# Reading an antibody interface on a DUF3572 protein

The surface this antibody covers on its target, a DUF3572 domain-containing protein, combines helices and loops, with hydrophobic side chains lying among charged, mostly acidic ones.

Target: MKHKPGSVRSGKGARIDRDGAEALAVSALGFLAAEPERLDRFMALTGLAPDTLRLAAGEPGFLVAVLDHVVSDESLLLTFSANAGRPPEEALMARDLLAGPNAMGLREG

Starting antibody Fv: VH: QVQLVQSGAEVKKPGASVKVSCKAFGYNFTYYSMHWVRQAPGQGLEWVGWINRYGGETRYAQKFQGRVTMTRDTSISTAYMELSRLRSDDTAVYYCARSAILGHGLIGSWGQGTMVTVSS VL: DIQMTQSPSSVSASVGDRVTIACQASQYISLYLNWYQQRPGKAPQLLIYAADILESGVPSRFSGSGSGTDFTLTINSLQPEDFATYYCQQGYSFPWTFGGGTKLEIK

Backbone model:
Amino acid sequence: MKHKPGSVRSGKGARIDRDGAEALAVSALGFLAAEPERLDRFMALTGLAPDTLRLAAGEPGFLVAVLDHVVSDESLLLTFSANAGRPPEEALMARDLLAGPNAMGLREG
Amino acid sequence: QVQLVQSGAEVKKPGASVKVSCKAFGYNFTYYSMHWVRQAPGQGLEWVGWINRYGGETRYAQKFQGRVTMTRDTSISTAYMELSRLRSDDTAVYYCARSAILGHGLIGSWGQGTMVTVSS
Amino acid sequence: DIQMTQSPSSVSASVGDRVTIACQASQYISLYLNWYQQRPGKAPQLLIYAADILESGVPSRFSGSGSGTDFTLTINSLQPEDFATYYCQQGYSFPWTFGGGTKLEIK
């Protein structure tokens, strides 16, 4: 499977809406949590702790961080996408959609 | 560039209170939690507590429970730590430090420190 | 509370030497271990997180290793700017705790 720069970032965001992108992010979190080593690595790299995960999960930007973690590691992205039965570019599109100007919901200003 | 600028040195008598400020520059203040860590002269680092980036939840190390209050004013990108009923062993440099965007246990950028001296 | 024990408490070394600093947690903390560098008179700076990931801008002569309870910071080919105090810190559970520090002095 090959990424094309345009196919990942072209108007394909319109093929996945915000609700779908959030659902994919939740699925990605479940994928990470199914393997303790994957979850621990995600948490340690983002500064999360087991004691604060529930708190963080209710905060703006959490789902963006989940997708960003998965898409930044090619092996992880391919494994997640295969398990989900979806093309890898869908996770990239979801990350970009949720990370847009209003993605976090609490922007400075 | 991320920068945390703390208020100036304080000299206090035992029993008084001190409020240290920490003004943030170069990032979206509401995306990051704030830690407070102190260092007594010649000693190591001691975590005092933390205020969360969302909702303002706080957690304090047990030895400071009941004496410390951490707050923030997001309109001026400033965090505060107030320590009451001061005693001589509270003499230390107090640092504010920004966490990672999600992180509550990872401490990133640090302020320059505020020396608080408690003496009679 | 998770106790973090560093050893040695101080070490003398020369420019160009290789130095290893140990950090041990009193209980399992997986890879939730961070290292900080504090130069004299300065605030600490994040050096390594998640046990072995270098913070942006940190020279490759620094490396971290370990998992579980036993962790190591290694500095290859010491430079003059590396003479500082090094602290480990666990990010596994409240309260966040630091090791006692390792002071690296010029020989």
């Amino acid at each position: 499977m090959k990424h094309k720069p345009g196919s990942v970032r072209s108007g394909k965001g319109a093929r996945i809406d915000r609700d779908g992108a959030e659902a994919l992010a939740v699925s990605a979190l479940g994928f990470l949590a199914a393997e303790p080593e994957r979850l621990d690595r995600f948490m340690a790299l983002t500064g999360l702790a087991p004691d604060t995960l529930r708190l963080a999960a209710g905060e703006p930007g959490f789902l963006v961080a989940v997708l960003d973690h998965v898409v930044s590691d090619e092996s992880l992205l391919l494994t997640f996408s295969a398990n989900a039965g979806r093309p890898p570019e869908e996770a990239l599109m979801a990350r970009d959609l949720l990370a847009g100007p209003n993605a976090m919901g609490l922007r400075e200003g | 560039q991320v920068q945390l600028v703390q208020s100036g040195a304080e000299v206090k008598k035992p029993g008084a209170s001190v409020k240290v400020s920490c003004k943030a520059f170069g990032y979206n203040f509401t995306y990051y939690s704030m830690h407070w860590v102190r260092q007594a002269p010649g000693q190591g680092l001691e975590w005092v507590g933390w205020i969360n980036r969302y909702g303002g939840e706080t957690r304090y190390a047990q030895k400071f429970q009941g004496r410390v209050t951490m707050t923030r004013d997001t309109s001026i990108s400033t965090a505060y730590m107030e320590l009451s009923r001061l005693r001589s062993d509270d003499t230390a440099v107090y640092y504010c430090a920004r966490s990672a965007i999600l992180g509550h246990g990872l401490i990133g950028s640090w302020g320059q420190g505020t020396m608080v001296t408690v003496s009679s | 509370d998770i106790q973090m024990t560093q050893s040695p408490s101080s070490v003398s070394a020369s420019v160009g030497d290789r130095v290893t600093i140990a950090c041990q947690a009193s209980q399992y903390i997986s890879l939730y271990l961070n290292w900080y560098q504090q130069r004299p008179g300065k605030a600490p700076q994040l050096l390594i997180y998640a046990a072995d990931i270098l913070e942006s801008g940190v020279p490759s002569r620094f490396s971290g290793s370990g998992s579980g309870t036993d962790f190591t910071l290694t500095i290859n080919s010491l430079q003059p700017e590396d003479f500082a105090t090094y602290y480990c810190q666990q990010g596994y559970s409240f309260p966040w705790t630091f090791g006692g520090g390792t002071k690296l002095e010029i020989k």

Every structure and outcome here comes from computation rather than measurement. Numbering is sequential along each chain, and antibody positions are marked VH or VL. Each trial mutates the parent sequence, meaning the best design so far.

## The VH loops and their VL neighbours

Problem 1: VH W50 touches target L55, and VH L102 touches target T46, L48, F62 and A65. If the goal is better predicted binding, is VH W to F at position 50 with L to D at position 102 worth synthesizing?

Solution: No, it is predicted to bind far worse. No reliable pose emerges. Burying aspartate among hydrophobic residues may be costly, though neither mutation is tested alone.

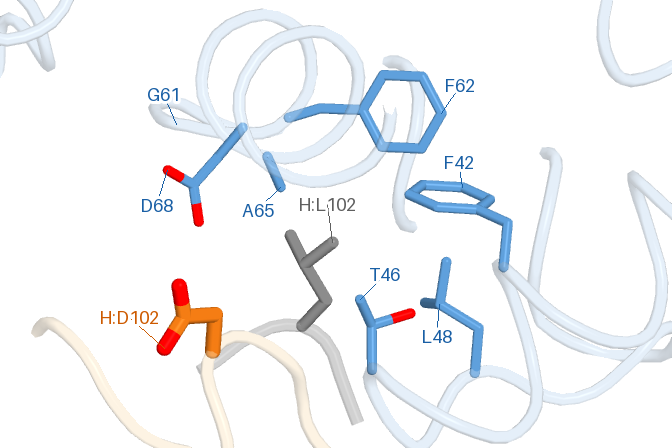
VH L to D at position 102, overlaid on the parent pose near target T46, L48, F62 and A65 (old side chain gray, new orange, target blue). In every panel, a dashed line is a polar contact in that particular model; the text goes by what most predictions agree on, which may be fewer bonds.

Problem 2: VH G105 shares a backbone hydrogen bond with target G47. Is G to N at position 105 a downgrade?

Solution: No, a predicted upgrade, and it becomes the parent sequence. Asparagine keeps that bond, rests against target G47 and hydrogen-bonds to the L48 backbone, plausibly securing the loop.

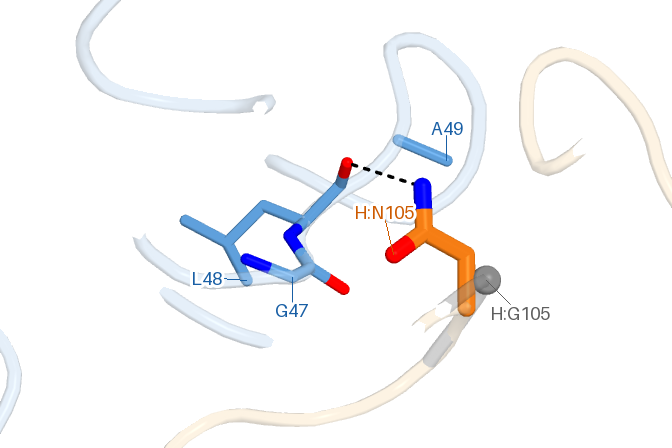
VH G to N at position 105, beside target G47, L48 and A49.

Problem 3: How does engagement respond to VH Y to W at position 27, Y to F at 54 and L to R at 106, plus VL L to K at 31? In the parent sequence, the first site lacks steady contacts; the others touch target E59/P60, G47 and A44, respectively.

Solution: It is predicted to be much weaker. With four mutations and no dependable structure, the cause stays open.

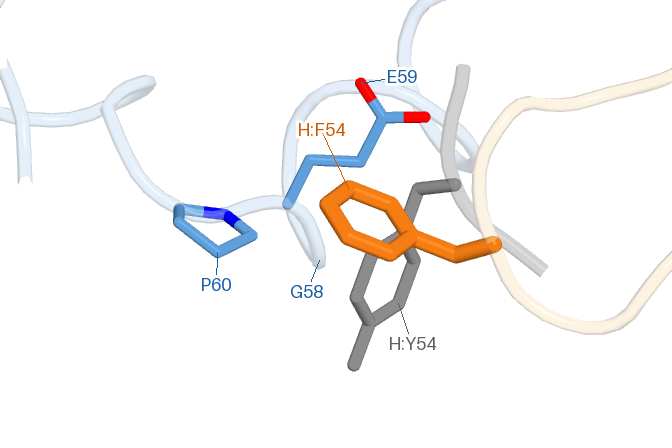
VH Y to F at position 54, beside target E59 and P60.

Problem 4: VH W50 meets target L55, and VH N105 holds target G47 and L48. How do VH W to G at position 50 and N to R at 105 affect complex formation?

Solution: It is predicted to be strongly disfavoured, with no trustworthy pose. Glycine may leave a cavity, or arginine may crowd the loop.

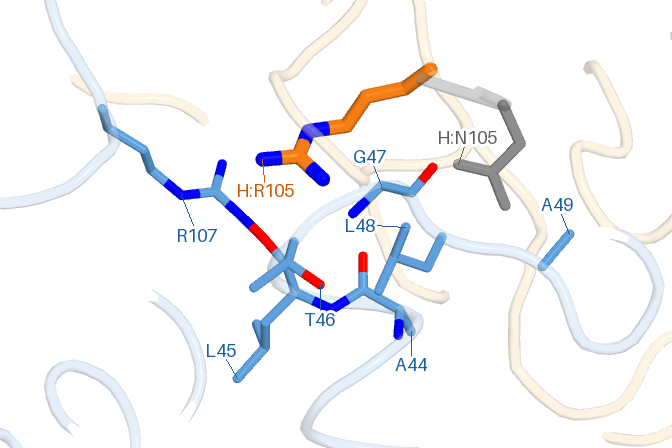
VH N to R at position 105, overlaid on the parent pose near target G47 and L48.

Problem 5: VH R53 salt-bridges target E59 and bonds to the P60 backbone; VH Y54 touches both. Is VH R to Y at position 53 with Y to D at 54 worth making?

Solution: No, predicted binding is far worse and placement uncertain. Losing a positive charge while adding a negative one near target E59 is a plausible cause.

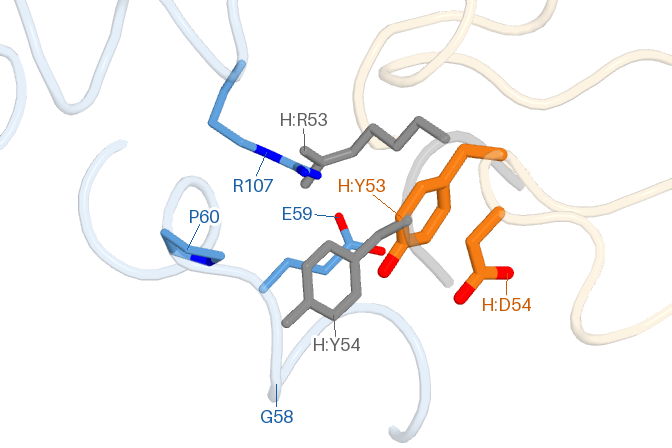
VH R to Y at position 53 and Y to D at 54, near target E59 and P60.

Problem 6: VH N105 holds target G47 and L48, while VL L31 touches target A44. Is VH N to G at position 105 with VL L to I at 31 a downgrade?

Solution: No, essentially a lateral move in the prediction, so the parent sequence stays. Glycine keeps only its backbone bond, while isoleucine reaches target D40, R41 and A44. Loss and gain may cancel.

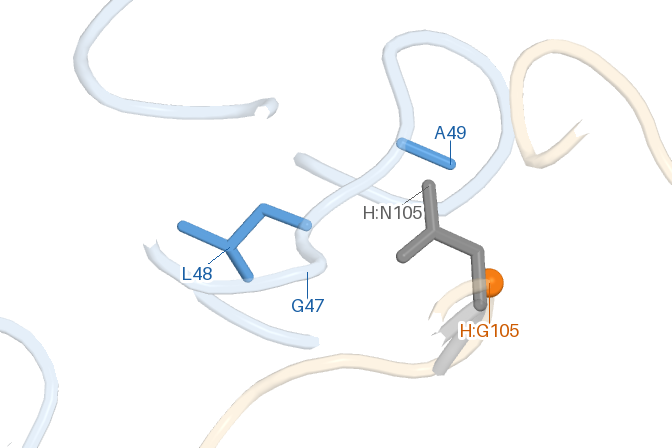
VH N to G at position 105, beside target G47 and L48.

Problem 7: VH H104 hydrogen-bonds to target G47 and T52 and touches L55 and A56. What does H to M at position 104 mean for engagement?

Solution: Much weaker engagement is predicted, without a settled pose. This lone mutation suggests that histidine's polar ring matters here.

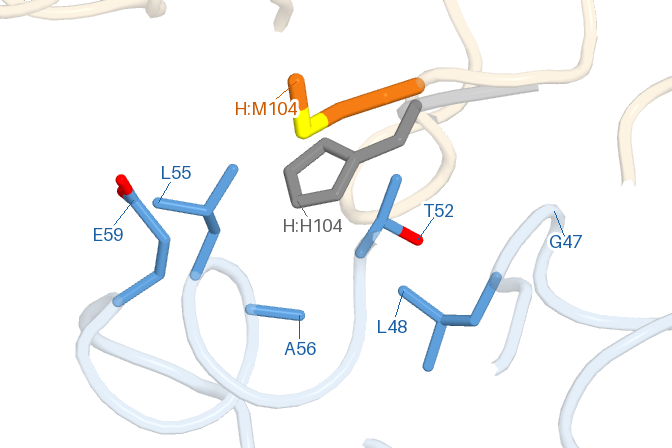
VH H to M at position 104, near target T52, L55 and A56.

Problem 8: VH R53 and Y54 both engage target E59 and P60. How do VH R to H at position 53 and Y to L at 54 affect complex formation?

Solution: It is predicted to suffer greatly. Histidine only grazes target E59, leucine touches it, and VH N52 loses its bond to it. New salt bridges elsewhere apparently cannot compensate.

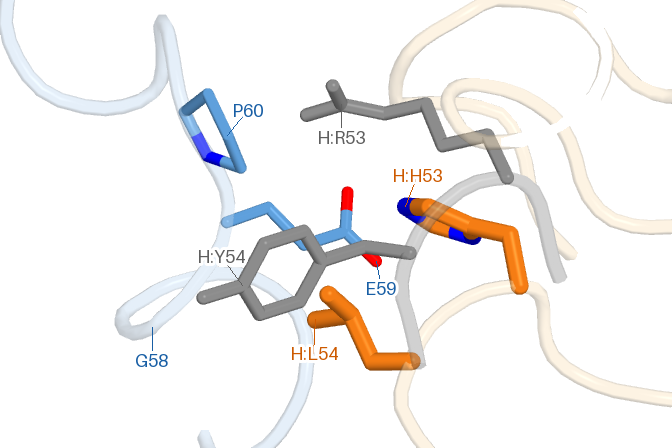
VH R to H at position 53 and Y to L at 54, near target E59 and P60.

## Around the tip of CDR-H3

Problem 9: VH L102 contacts target F62 and A65, and VH G103 skims target T46 and G47. Is VH L to Y at position 102 with G to L at 103 worth synthesizing?

Solution: No, it is expected to bind far worse. No convincing complex forms, perhaps because the enlarged tip cannot fit.

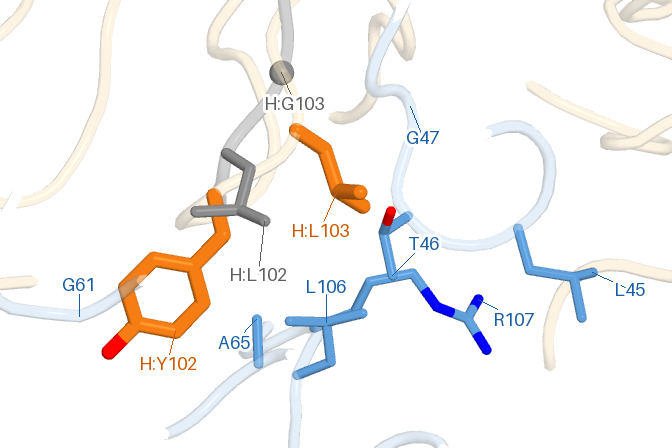
VH L to Y at position 102 and G to L at 103, near target T46, G47 and A65.

Problem 10: VH G103 brushes target T46 and G47, as VL G91 does target L48 and A49. Is VH G to Q at position 103 with VL G to R at 91 a downgrade?

Solution: Yes, a large predicted one, with placement unresolved. Either site may need glycine's smallness or flexibility.

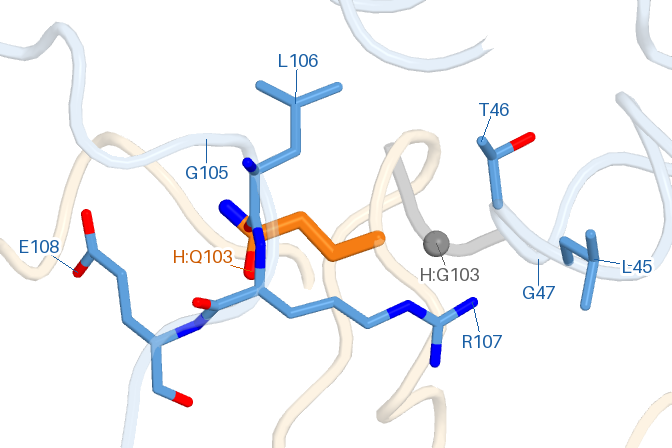
VH G to Q at position 103, overlaid on the parent pose near target T46 and G47.

Problem 11: VH L106 lies against target G47, and VL Y49 against target L45. How do VH L to Y at position 106 and VL Y to D at 49 change engagement?

Solution: They are predicted to weaken it sharply, leaving no credible pose. Extra bulk, or a charge beside target L45, could be responsible.

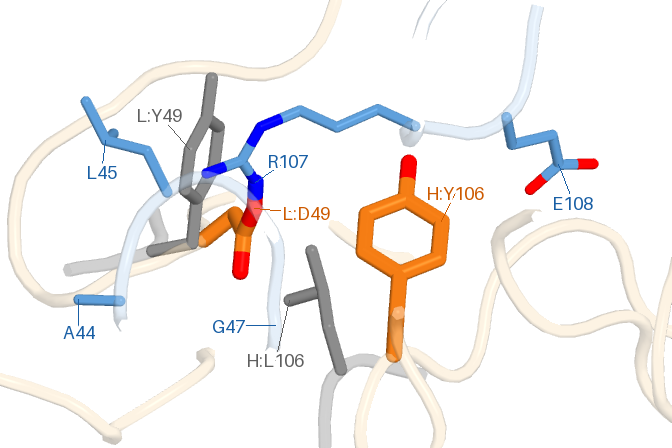
VH L to Y at position 106 and VL Y to D at 49, near target L45 and G47.

## The target's tail and central helices

Problem 12: VH Y32 has no steady contact, and VH N52 hydrogen-bonds to target E59. How do VH Y to H at position 32 and N to H at 52 affect complex formation?

Solution: It is predicted to be favoured, and both carry forward. VH H32 bonds to target E108, which also gains a salt bridge from VH R98. VH H52 keeps the bond and leans on target L55 and E59. Either histidine could help.

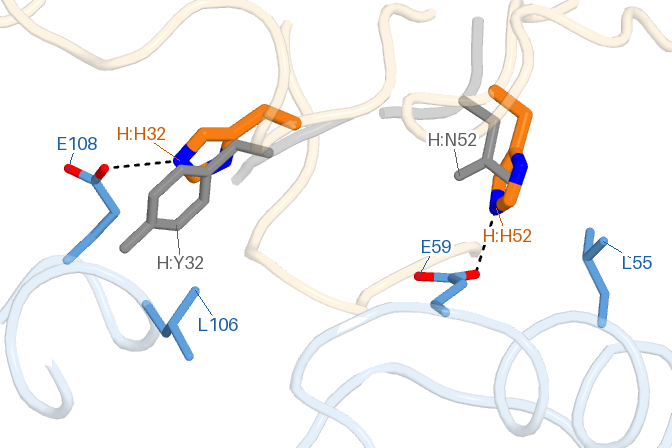
VH Y to H at position 32 and N to H at 52, near target L55, E59 and E108.

Problem 13: VH Y31 touches target G105, and VL I53 touches target L45. Is VH Y to N at position 31 with VL I to T at 53 worth making?

Solution: Yes, predicted binding improves, and both are kept. Asparagine makes no steady contact, while threonine still meets target L45. The benefit may be indirect: VH L102 gains target L48, and VL Y49 bonds to target R107.

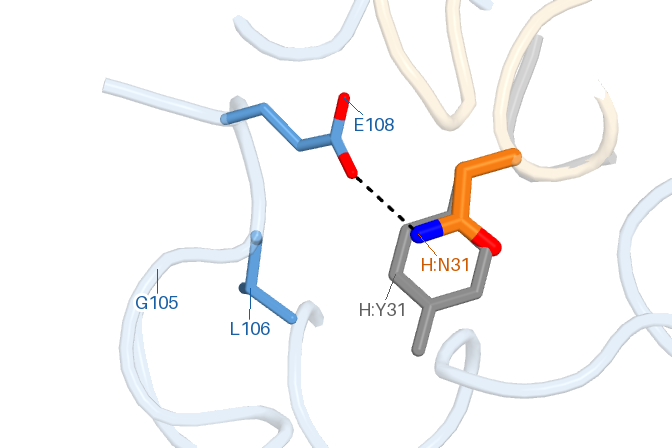
VH Y to N at position 31, near target G105 and E108.

Problem 14: VH L102 now sits against target L48 and F62. Is L to P at position 102 a downgrade?

Solution: Yes, a predicted downgrade. Proline touches target T46 and A65 instead, suggesting it lacks leucine's reach into the hydrophobic patch.

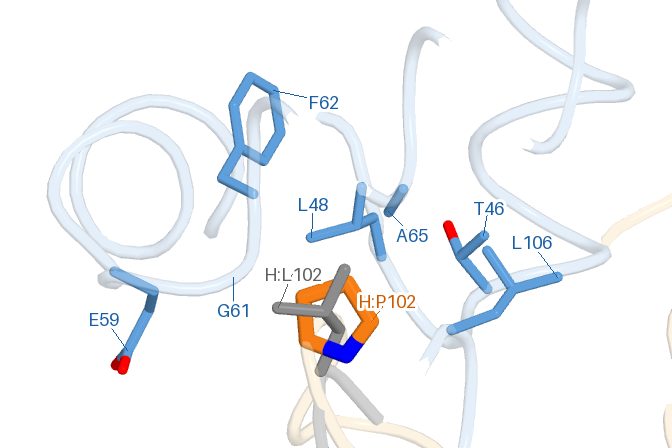
VH L to P at position 102, near target T46, L48, F62 and A65.

Problem 15: How does engagement respond to VH A to L at position 100 and G to A at 108, plus VL L to I at 31 and W to L at 96? Neither VH residue makes steady contact in the parent sequence. VL L31 touches target D40, R41 and A44, and VL W96 touches target A49 and T52.

Solution: It is predicted to be stronger, and all four carry forward. VH L100 nestles against target T46, L106 and R107, while VH I101 gains a backbone bond to target L106. VL I31 keeps the same partners; VH A108 and VL L96 have no steady ones. Holding the tail may help, but no mutation is isolated.

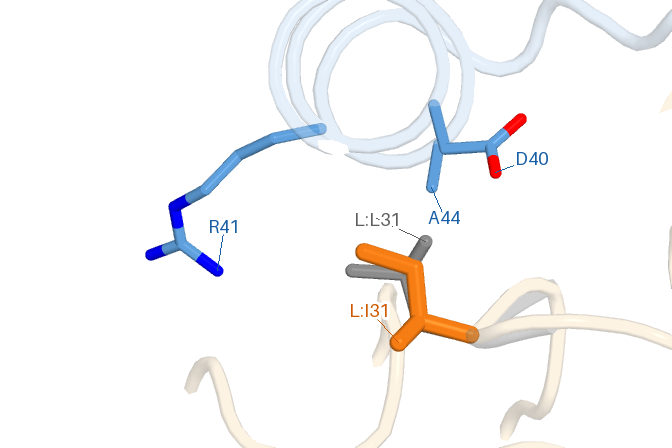
VL L to I at position 31, beside target D40, R41 and A44.

Problem 16: VH N105 hydrogen-bonds to target G47, D51 and T52, and VL D52 salt-bridges target R41. How do VH N to D at position 105 and VL D to P at 52 affect complex formation?

Solution: It is predicted to be disfavoured. The new aspartate faces the like charge of target D51, and proline loses the salt bridge. Either could explain the decline.

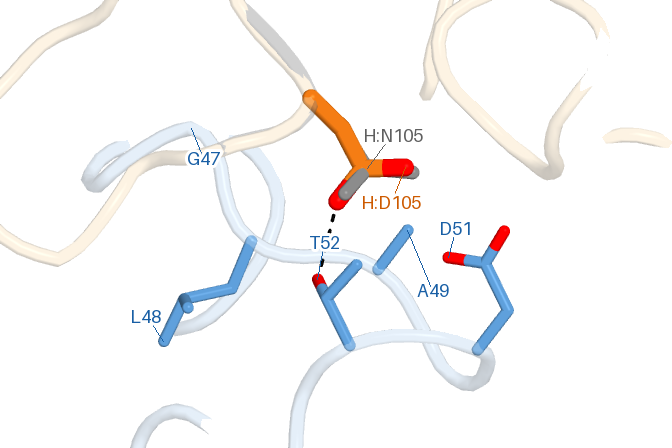
VH N to D at position 105, near target G47, D51 and T52.

## The whole interface

The best design comes from trial 15 and is predicted to be far better than the start: VH: QVQLVQSGAEVKKPGASVKVSCKAFGYNFTNHSMHWVRQAPGQGLEWVGWIHRYGGETRYAQKFQGRVTMTRDTSISTAYMELSRLRSDDTAVYYCARSLILGHNLIASWGQGTMVTVSS VL: DIQMTQSPSSVSASVGDRVTIACQASQYISIYLNWYQQRPGKAPQLLIYAADTLESGVPSRFSGSGSGTDFTLTINSLQPEDFATYYCQQGYSFPLTFGGGTKLEIK

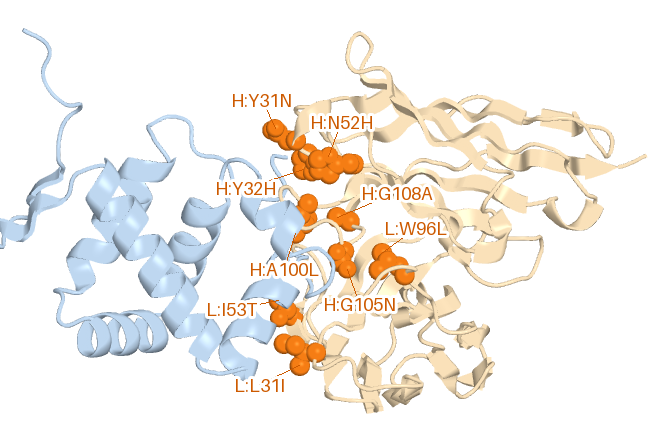
The final complex, with the target pale blue, the antibody pale orange and mutated side chains as orange spheres.

At the centre, the predictions favour hydrophobic side chains at VH 100 and 102, with leucine reaching target L106 and F62, respectively. Beside them they favour a small VH G103, then hydrogen-bonding VH H104 and N105 along the target's G47 to T52 loop.

Around this core, they favour VH H52 and positively charged R53 facing target E59, and VH H32 facing target E108. VL I31, Y32 and Y49 cover the target's D40 to L45 helix, while VL D52 pairs with target R41.

The predictions argue against methionine at VH 104 and proline at VH 102. Less certainly, because the relevant mutations come in groups, they discourage bulk at VH 103, removing VH W50, and placing acids against the hydrophobic patch or near target D51 and E59.